# Minibinder changes against an Arcicella antirestriction protein

The target is an antirestriction protein from Arcicella.

Target sequence: MEKPRVYVGTYDKYSMGSIKGDWLELSNFENKEAFLKACKKLHKDESSPEFMYQDFENFPRVLYSESNITKVFDYLKAIESMDNDMIEAFNYFVSDVYYGWSNADSMKKSFESSFQGKYPPSSLFLDTELEFTHQYVESHEILKGMDENLHGYFDFHRYSQMLFTAYYTSVNEYVFTLNY

Starting minibinder: DDAKEILDEAKKLLKKVAKKAYDPDSVIDRSERKAYHKRLRKIKKEARESGPEASDRVRKIVKQIKALFIILALRQ

Computed backbone of the complex, before any changes:
């Protein structure tokens, strides 16, 4: 997975038409303070630089600020224990489900409470919502008490529509609860 | 006035979902469902960004829309 990075310039250089600066990969720095020291070294020609993060890559846009890097370091703390699939799901949660950022602990807690898993379309079910629905019906024993010879007539499509109208949402191959 | 505009949009969505939820012959497809959910998330985001007064004013309407989603889901 590609690492978060920002292009670091200064407001003084920008105001004079200069884009002099460079990309810094944020995961190379233990904390925000170490990152800011590297920014000062990059712009050592200025005695009091005001850093301008002019571009970014490989983290949710909602975390980006041209003048404040704190949210991105908080995000790095949150994803520290996650594998690549979990990071991708978390990024969708931040960007499309929660649509914002509070802090690392709160975001992780909210994500963990709402995230249901990854449900890639299969050869049987070419649809993430149907794949989830089949597993949901099995795991919750929804058909318990129904005559076994009727199980083949259960309308999974309609049941999936019910689940994803009132209780769940899908983003890409990931499923989350509707938290409202 | 941003808070008033957000509230008006929430009321429009409430009216639209209510009309669907109480029509016994209505069927909602996936694209309509996702559009309603997307509109609701956008309203909530804009209210949150406008401040606590805007969030409070739309909160009751958002709760009503969610209840209508449950009614609509049970009718399908």
């Amino acid at each position: 997975m590609e690492k978060p990075r920002v292009y670091v310039g200064t407001y003084d250089k920008y105001s004079m038409g200069s884009i002099k600066g460079d990309w810094l990969e944020l995961s190379n720095f233990e904390n925000k303070e170490a990152f800011l020291k590297a920014c000062k070294k990059l712009h050592k020609d200025e005695s009091s630089p005001e850093f301008m993060y002019q571009d970014f890559e490989n983290f949710p846009r909602v975390l980006y600020s041209e003048s404040n890097i704190t949210k991105v370091f908080d995000y790095l703390k949150a994803i520290e224990s996650m594998d690549n699939d979990m990071i991708e799901a978390f990024n969708y949660f931040v960007s499309d489900v929660y649509y914002g950022w509070s802090n690392a602990d709160s975001m992780k807690k909210s994500f963990e409470s709402s995230f249901q898993g990854k449900y890639p379309p299969s050869s049987l079910f070419l649809d993430t919502e149907l794949e989830f629905t089949h597993q949901y019906v099995e795991s919750h024993e929804i058909l318990k008490g129904m005559d076994e010879n009727l199980h083949g007539y259960f309308d999974f499509h309609r049941y999936s529509q019910m689940l994803f109208t009132a209780y769940y949402t899908s983003v890409n191959e990931y499923v989350f609860t509707l938290n409202y | 006035d941003d808070a008033k505009e957000i509230l008006d949009e929430a009321k429009k969505l409430l009216k639209k979902v209510a009309k669907k939820a109480y029509d016994p012959d209505s069927v909602i497809d996936r694209s309509e469902r996702k559009a309603y959910h997307k509109r609701l998330r956008k309203i909530k985001k804009e209210a949150r960004e406008s401040g606590p007064e805007a969030s409070d004013r739309v909160r009751k309407i958002v709760k009503q829309i969610k209840a209508l989603f449950i009614i609509l889901a049970l009718r399908q």

All structures here are predicted, and every verdict on binding is computed from their interfaces rather than measured.

## Mutant 1: Q76N

Problem: Explain what Q76N does to the binder's predicted binding.

Solution: It leaves predicted binding essentially unchanged. The change shortens the amide side chain at the binder's C-terminus. Neither version is placed reliably on the target, so there are no contacts to compare. The starting design remains the current lead.

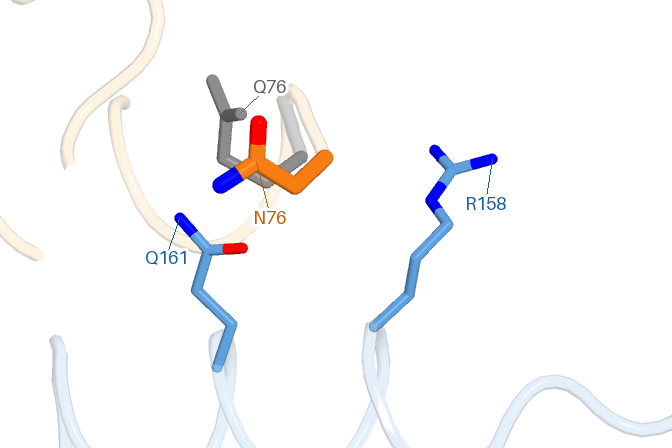
Q76N with target R158 and Q161, showing the old side chain in gray, the new one in orange and target residues in blue. Each close-up shows one of several predicted models, with close polar atoms joined by dashes; the text goes by what most predictions agree on, which may be fewer bonds.

## Mutant 2: R33Y

Problem: Would R33Y be considered an affinity-maturing change?

Solution: No, it is predicted to erode affinity. An aromatic ring replaces a positive side chain in the binder's second helix. The binding mode is uncertain both before and after, so contacts cannot explain the decline. R33 stays.

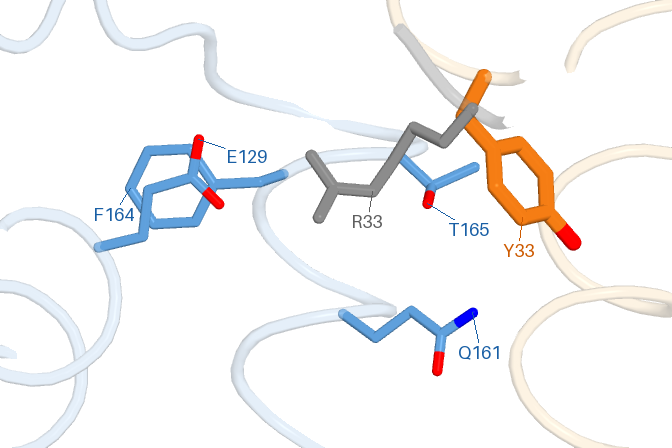
R33Y with target E129, Q161, F164 and T165.

## Mutant 3: R41L

Problem: What happens to affinity for the target when R41L is introduced?

Solution: Predicted affinity rises sharply. With arginine at this second-helix position, the binder has no dependable placement. With leucine it docks, and L41 nestles against target V97, Y99 and L178. This greasy patch probably welcomes a compact hydrocarbon side chain, whereas burying a charge there would be costly. The mutant becomes the current lead.

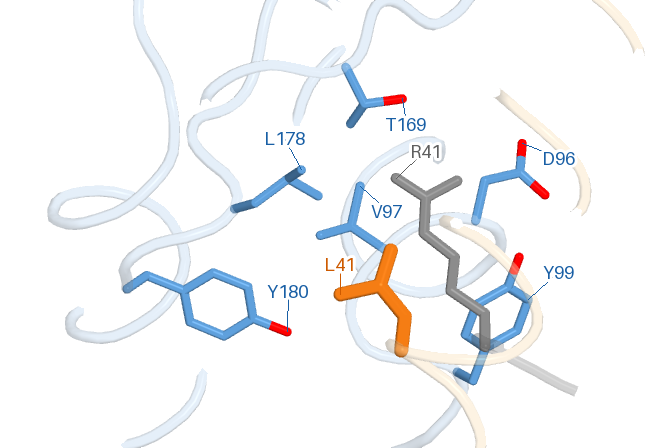
R41L with target D96, V97, Y99, T169, L178 and Y180.

## Mutant 4: Q76N

Problem: Explain what Q76N does to binding now that L41 is present.

Solution: Modelled binding stays about the same. Binder Q76 rests against target Q161, while N76 instead makes a backbone hydrogen bond to target R158. The flexible chain end seems to trade one modest contact for another. Q76 is retained.

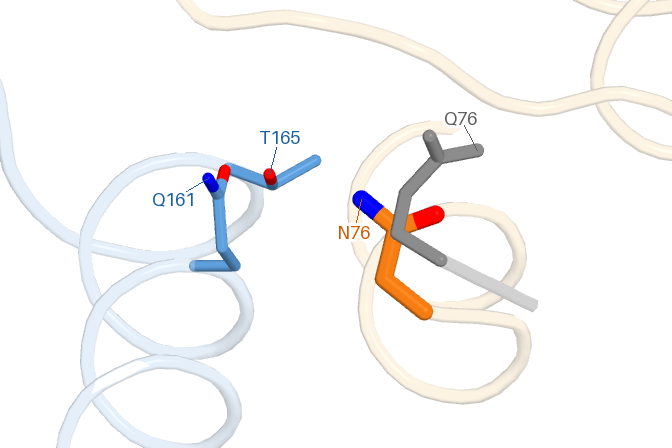
Q76N with target Q161 and T165.

## Mutant 5: H37K

Problem: Would H37K count as affinity maturation?

Solution: No, it severely erodes predicted affinity. H37, a helical turn from L41 in the binder, hydrogen-bonds to the backbone of target T165 and lies against T165 and L178. With lysine, the complex is no longer modelled reliably. A flexible, charged chain may be a poor substitute for a compact ring that offers both a polar bond and a snug fit. H37 stays.

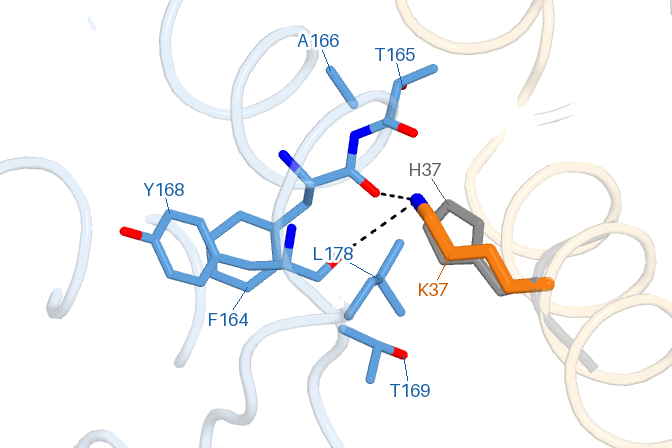
H37K with target F164, T165, A166, Y168, T169 and L178.

## Mutant 6: H37I

Problem: What happens to affinity when the binder receives H37I?

Solution: Predicted affinity falls. Isoleucine still meets target L178, but its side chain cannot hydrogen-bond, and both links to target T165 disappear. Elsewhere, binder R33 gains a hydrogen bond to target Q161, while binder I70 leaves target Y167. Hydrophobic bulk alone appears insufficient here, and the change is dropped.

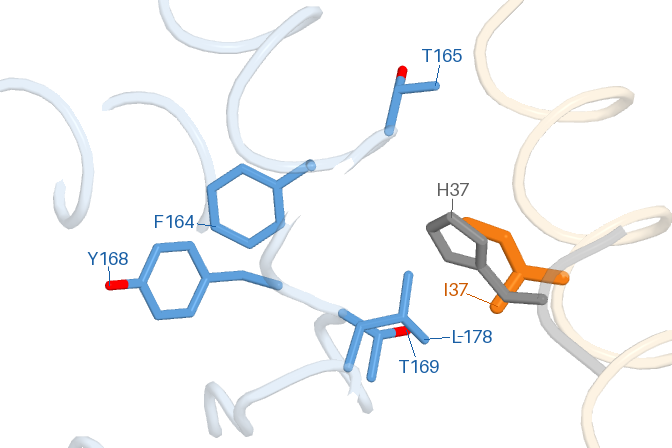
H37I with target F164, T165, Y168, T169 and L178.

## Mutant 7: K66F

Problem: Explain how K66F affects the binder's binding.

Solution: It enhances predicted binding. K66, in the binder's third helix, hydrogen-bonds to target N179 and the backbone of target L178. Phenylalanine gives up those bonds and lays its ring against the same residues. Covering this loop with a nonpolar surface is plausibly worth more than polar bonds that compete with water. The current lead now carries R41L and K66F.

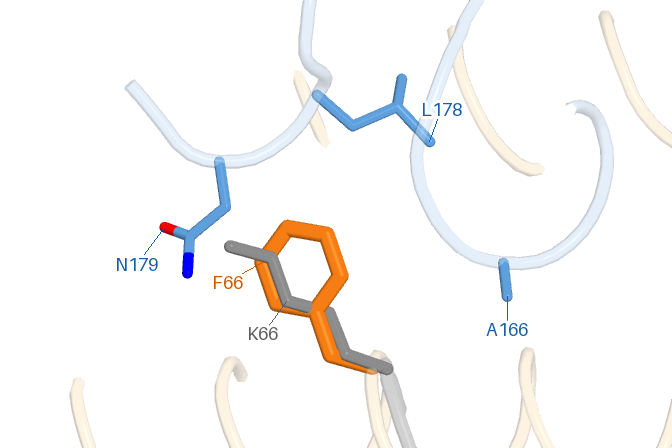
K66F with target A166, L178 and N179.

## Mutant 8: H37K

Problem: Would H37K be an affinity-maturing change alongside F66?

Solution: No, computed affinity drops steeply. Histidine's hydrogen bond to target T165 and its fit against T165 and L178 again give way to an uncertain binding mode. F66 apparently cannot compensate, and H37 is kept.

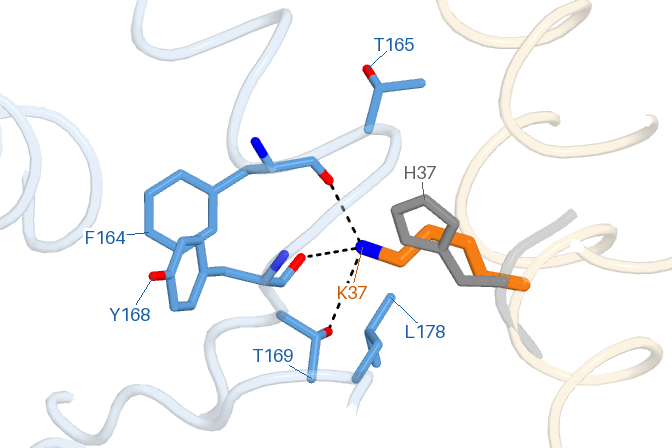
H37K with target F164, T165, Y168, T169 and L178.

## Mutant 9: K45G

Problem: What happens to affinity when K45G is introduced?

Solution: Predicted affinity rises. K45, in the binder's second helix, leans on target Y99, whereas glycine only grazes target Y98. The contacts do not explain the gain, especially as glycine usually destabilizes helices. Removing a long, charged side chain may ease crowding beside the tyrosines. K45G joins R41L and K66F in the current lead.

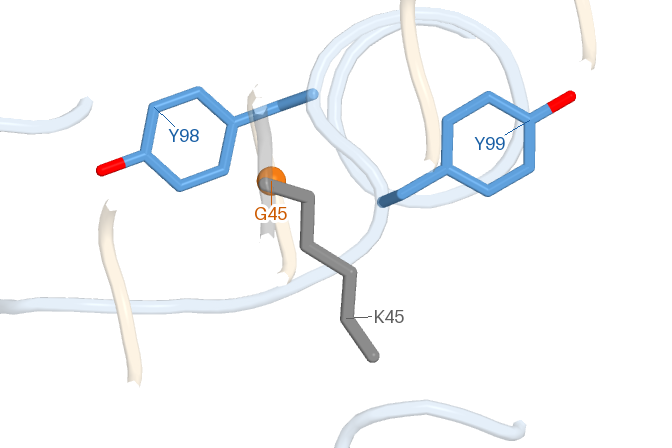
K45G with target Y98 and Y99.

## Mutant 10: H37K

Problem: Explain what H37K does to binding with G45 also in place.

Solution: It greatly impairs predicted binding. This time lysine has a defined position, touching target T165 and L178 as histidine does and hydrogen-bonding to the backbones of target F164, T165 and Y168. Binder K44 also gains a bond to the backbone of target N179, and binder E49 reaches target G100 and W101.

However, binder L41 loses target V97, binder F66 loses target N179, and binder K34 loses its bond to the backbone of target S170. Accommodating lysine seems to disturb the wider interface, at a cost the new hydrogen bonds do not repay. H37 stays.

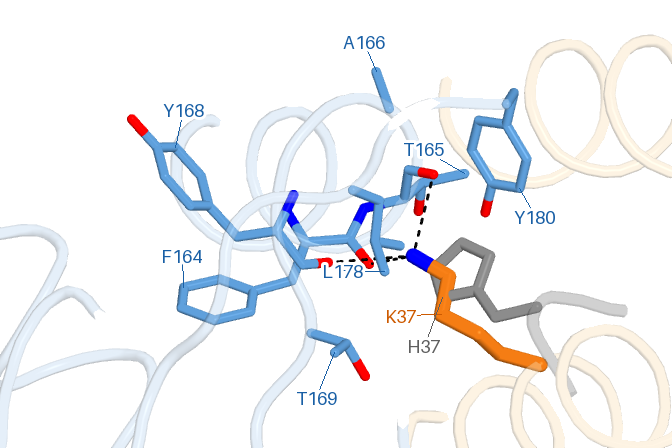
H37K with target F164, T165, A166, Y168, T169, L178 and Y180.

## Mutant 11: R30E

Problem: Would R30E be considered affinity-maturing?

Solution: No, predicted affinity stays roughly flat. R30, early in the binder's second helix, forms salt bridges with target D127 and E129. Glutamate removes them and puts a negative charge near E129. The small effect suggests that water screens these charges. The current lead keeps R30.

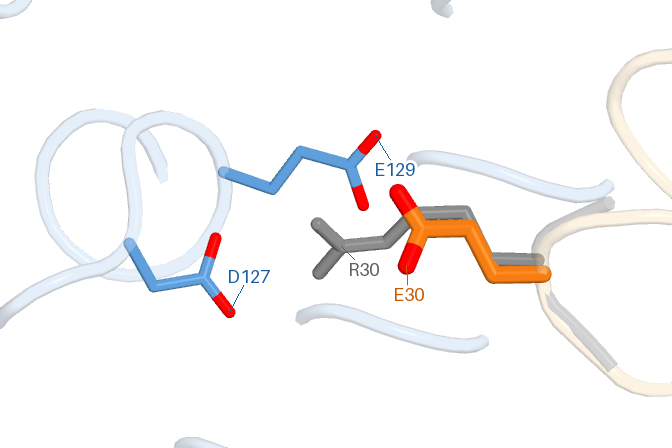
R30E with target D127 and E129.

## Mutant 12: F69M

Problem: What happens to affinity when the binder takes on F69M?

Solution: Modelled affinity falls. F69, in the binder's third helix, only brushes target T165, A166 and L178. Methionine settles against T165, and binder L74 gains a backbone hydrogen bond to target R158. Yet binder F66 loses target N179, and binder A73 loses target M162. The rigid ring may hold its neighbors in position despite its light contacts. F69 is retained.

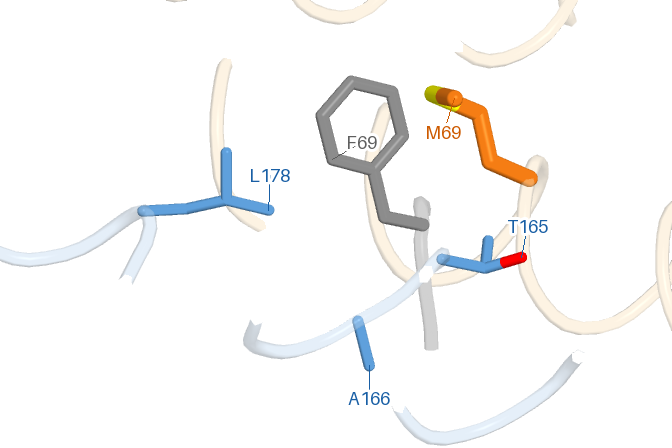
F69M with target T165, A166 and L178.

## Mutant 13: K34A

Problem: Explain what K34A does to the binder's binding.

Solution: It leaves predicted binding much as it was. K34, in the binder's second helix, hydrogen-bonds to target S170, including its backbone, while alanine makes no lasting contact. Those bonds probably offer little advantage over bonds to water. The change is not carried forward.

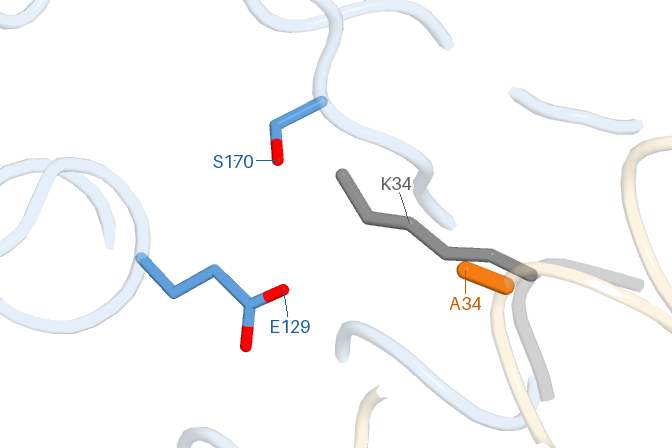
K34A with target E129 and S170.

## Mutant 14: R33Q

Problem: Would R33Q qualify as an affinity-maturing change?

Solution: No, it is expected to erode affinity. Binder R33 forms a salt bridge with target E129, hydrogen-bonds to the backbone of target F164, and lies along F164 and T165. The shorter, neutral glutamine keeps only the T165 contact. Arginine's reach and charge both seem useful, consistent with the earlier decline for tyrosine. R33 stays.

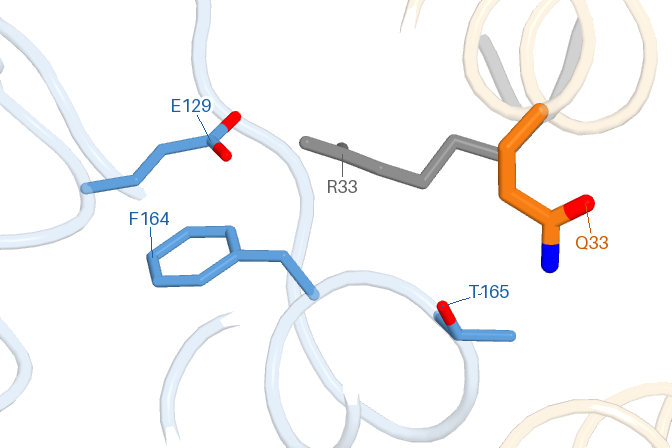
R33Q with target E129, F164 and T165.

## Mutant 15: R30Y

Problem: What happens to affinity when R30Y is introduced?

Solution: Predicted affinity holds about steady. Tyrosine gives up the salt bridges to target D127 and E129 and just skims target E129 and S170. Elsewhere, binder R48 gains a hydrogen bond to target Y180. As with glutamate, losing arginine here appears to cost little. The current lead is unchanged.

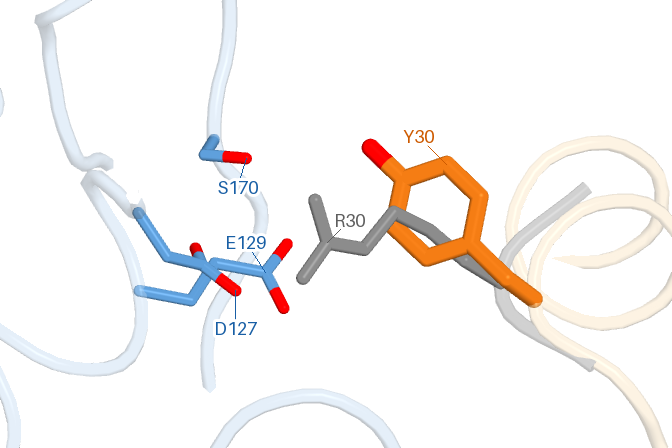
R30Y with target D127, E129 and S170.

## Mutant 16: A73R

Problem: Explain the effect of A73R on binding.

Solution: Computed binding is nearly unchanged. Late in the binder's third helix, either residue sits against target M162, T165 and A166. Binder Q76 swaps its backbone hydrogen bond to target R158 for simple contact with that residue. Arginine's hydrocarbon stem may stand in for alanine while its charged tip stays in water. A73 is kept.

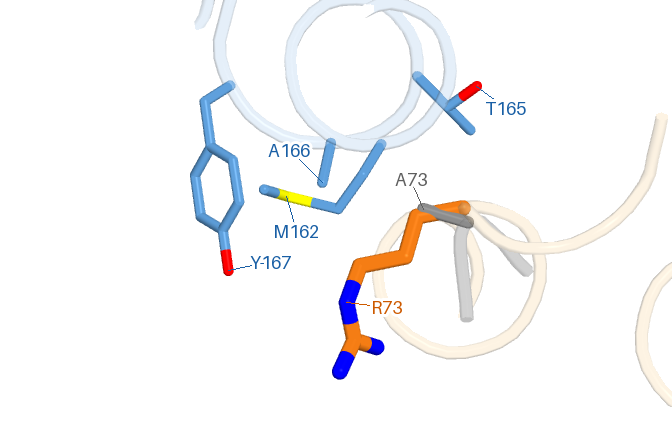
A73R with target M162, T165, A166 and Y167.

## Mutant 17: R30N

Problem: Would R30N mature the binder's affinity?

Solution: No, predicted affinity hardly moves. Asparagine loses the salt bridges to target D127 and E129 and finds no consistent partner. Acidic, aromatic and small polar replacements all perform much like arginine, suggesting that this binder position contributes little. R30 remains.

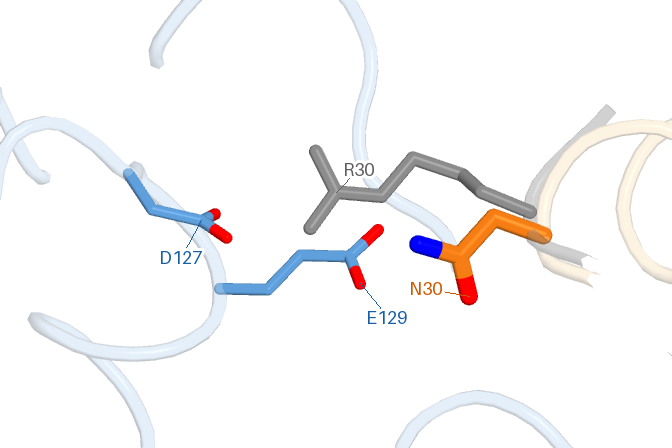
R30N with target D127 and E129.

## Mutant 18: E49P

Problem: What happens to affinity when E49P is introduced?

Solution: Predicted affinity falls sharply. E49, late in the binder's second helix, forms a salt bridge with target K71. With proline, no trustworthy binding mode emerges. Proline removes the charge and lacks the backbone NH that supports a helix, so either loss could be responsible. E49 stays.

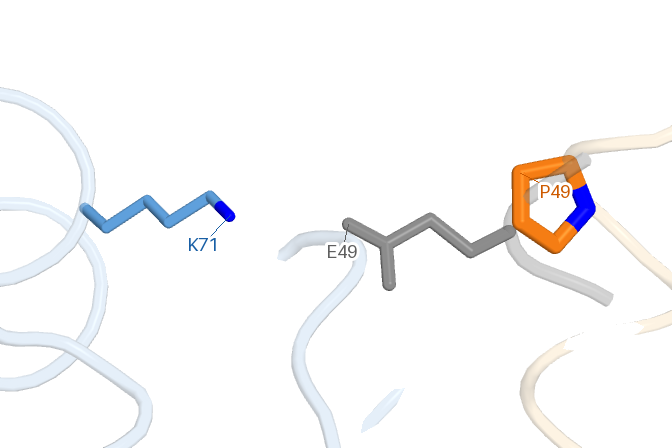
E49P laid onto the earlier design's pose, with target K71.

## The final design

The best design is mutant 9, combining R41L, K45G and K66F. Its interface is modelled with confidence, and it is predicted to bind far better than the starting design.

Final sequence: DDAKEILDEAKKLLKKVAKKAYDPDSVIDRSERKAYHKRLLKIKGEARESGPEASDRVRKIVKQIFALFIILALRQ

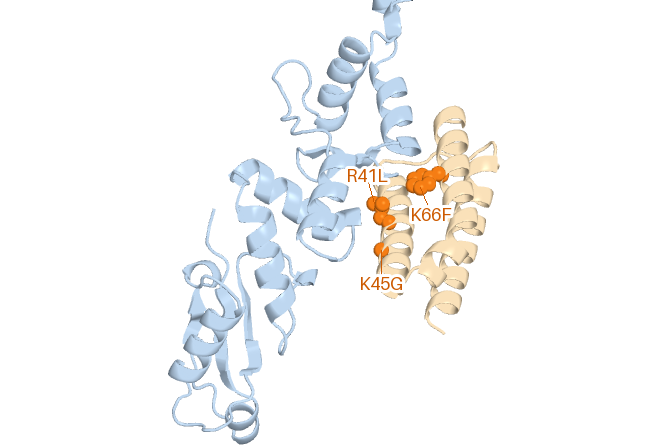
The final complex, with the target in pale blue, the binder in pale orange and side chains that differ from the start as orange spheres.

## What this target wants from a binder

The predictions favor nonpolar coverage around target L178. Binder position 41 is best served by leucine against target V97, Y99 and L178, and position 66 by phenylalanine against target L178 and N179. Phenylalanine also outperforms methionine at binder 69, and glycine outperforms lysine at binder 45, beside target Y98 and Y99.

The polar contacts that appear to matter come with a close fit. Histidine at binder 37 bonds to the backbone of target T165 while touching L178, and arginine at binder 33 links target E129 with F164 and T165. Glutamate at binder 49 pairs with target K71, though the value of that charge alone is untested.

Binder positions 30, 34, 73 and 76 tolerate the changes tried, so a salt bridge or hydrogen bond need not be important simply because it is present. The predictions argue against restoring arginine at 41 or lysine at 45 or 66, and against lysine or isoleucine at 37, tyrosine or glutamine at 33, and proline at 49.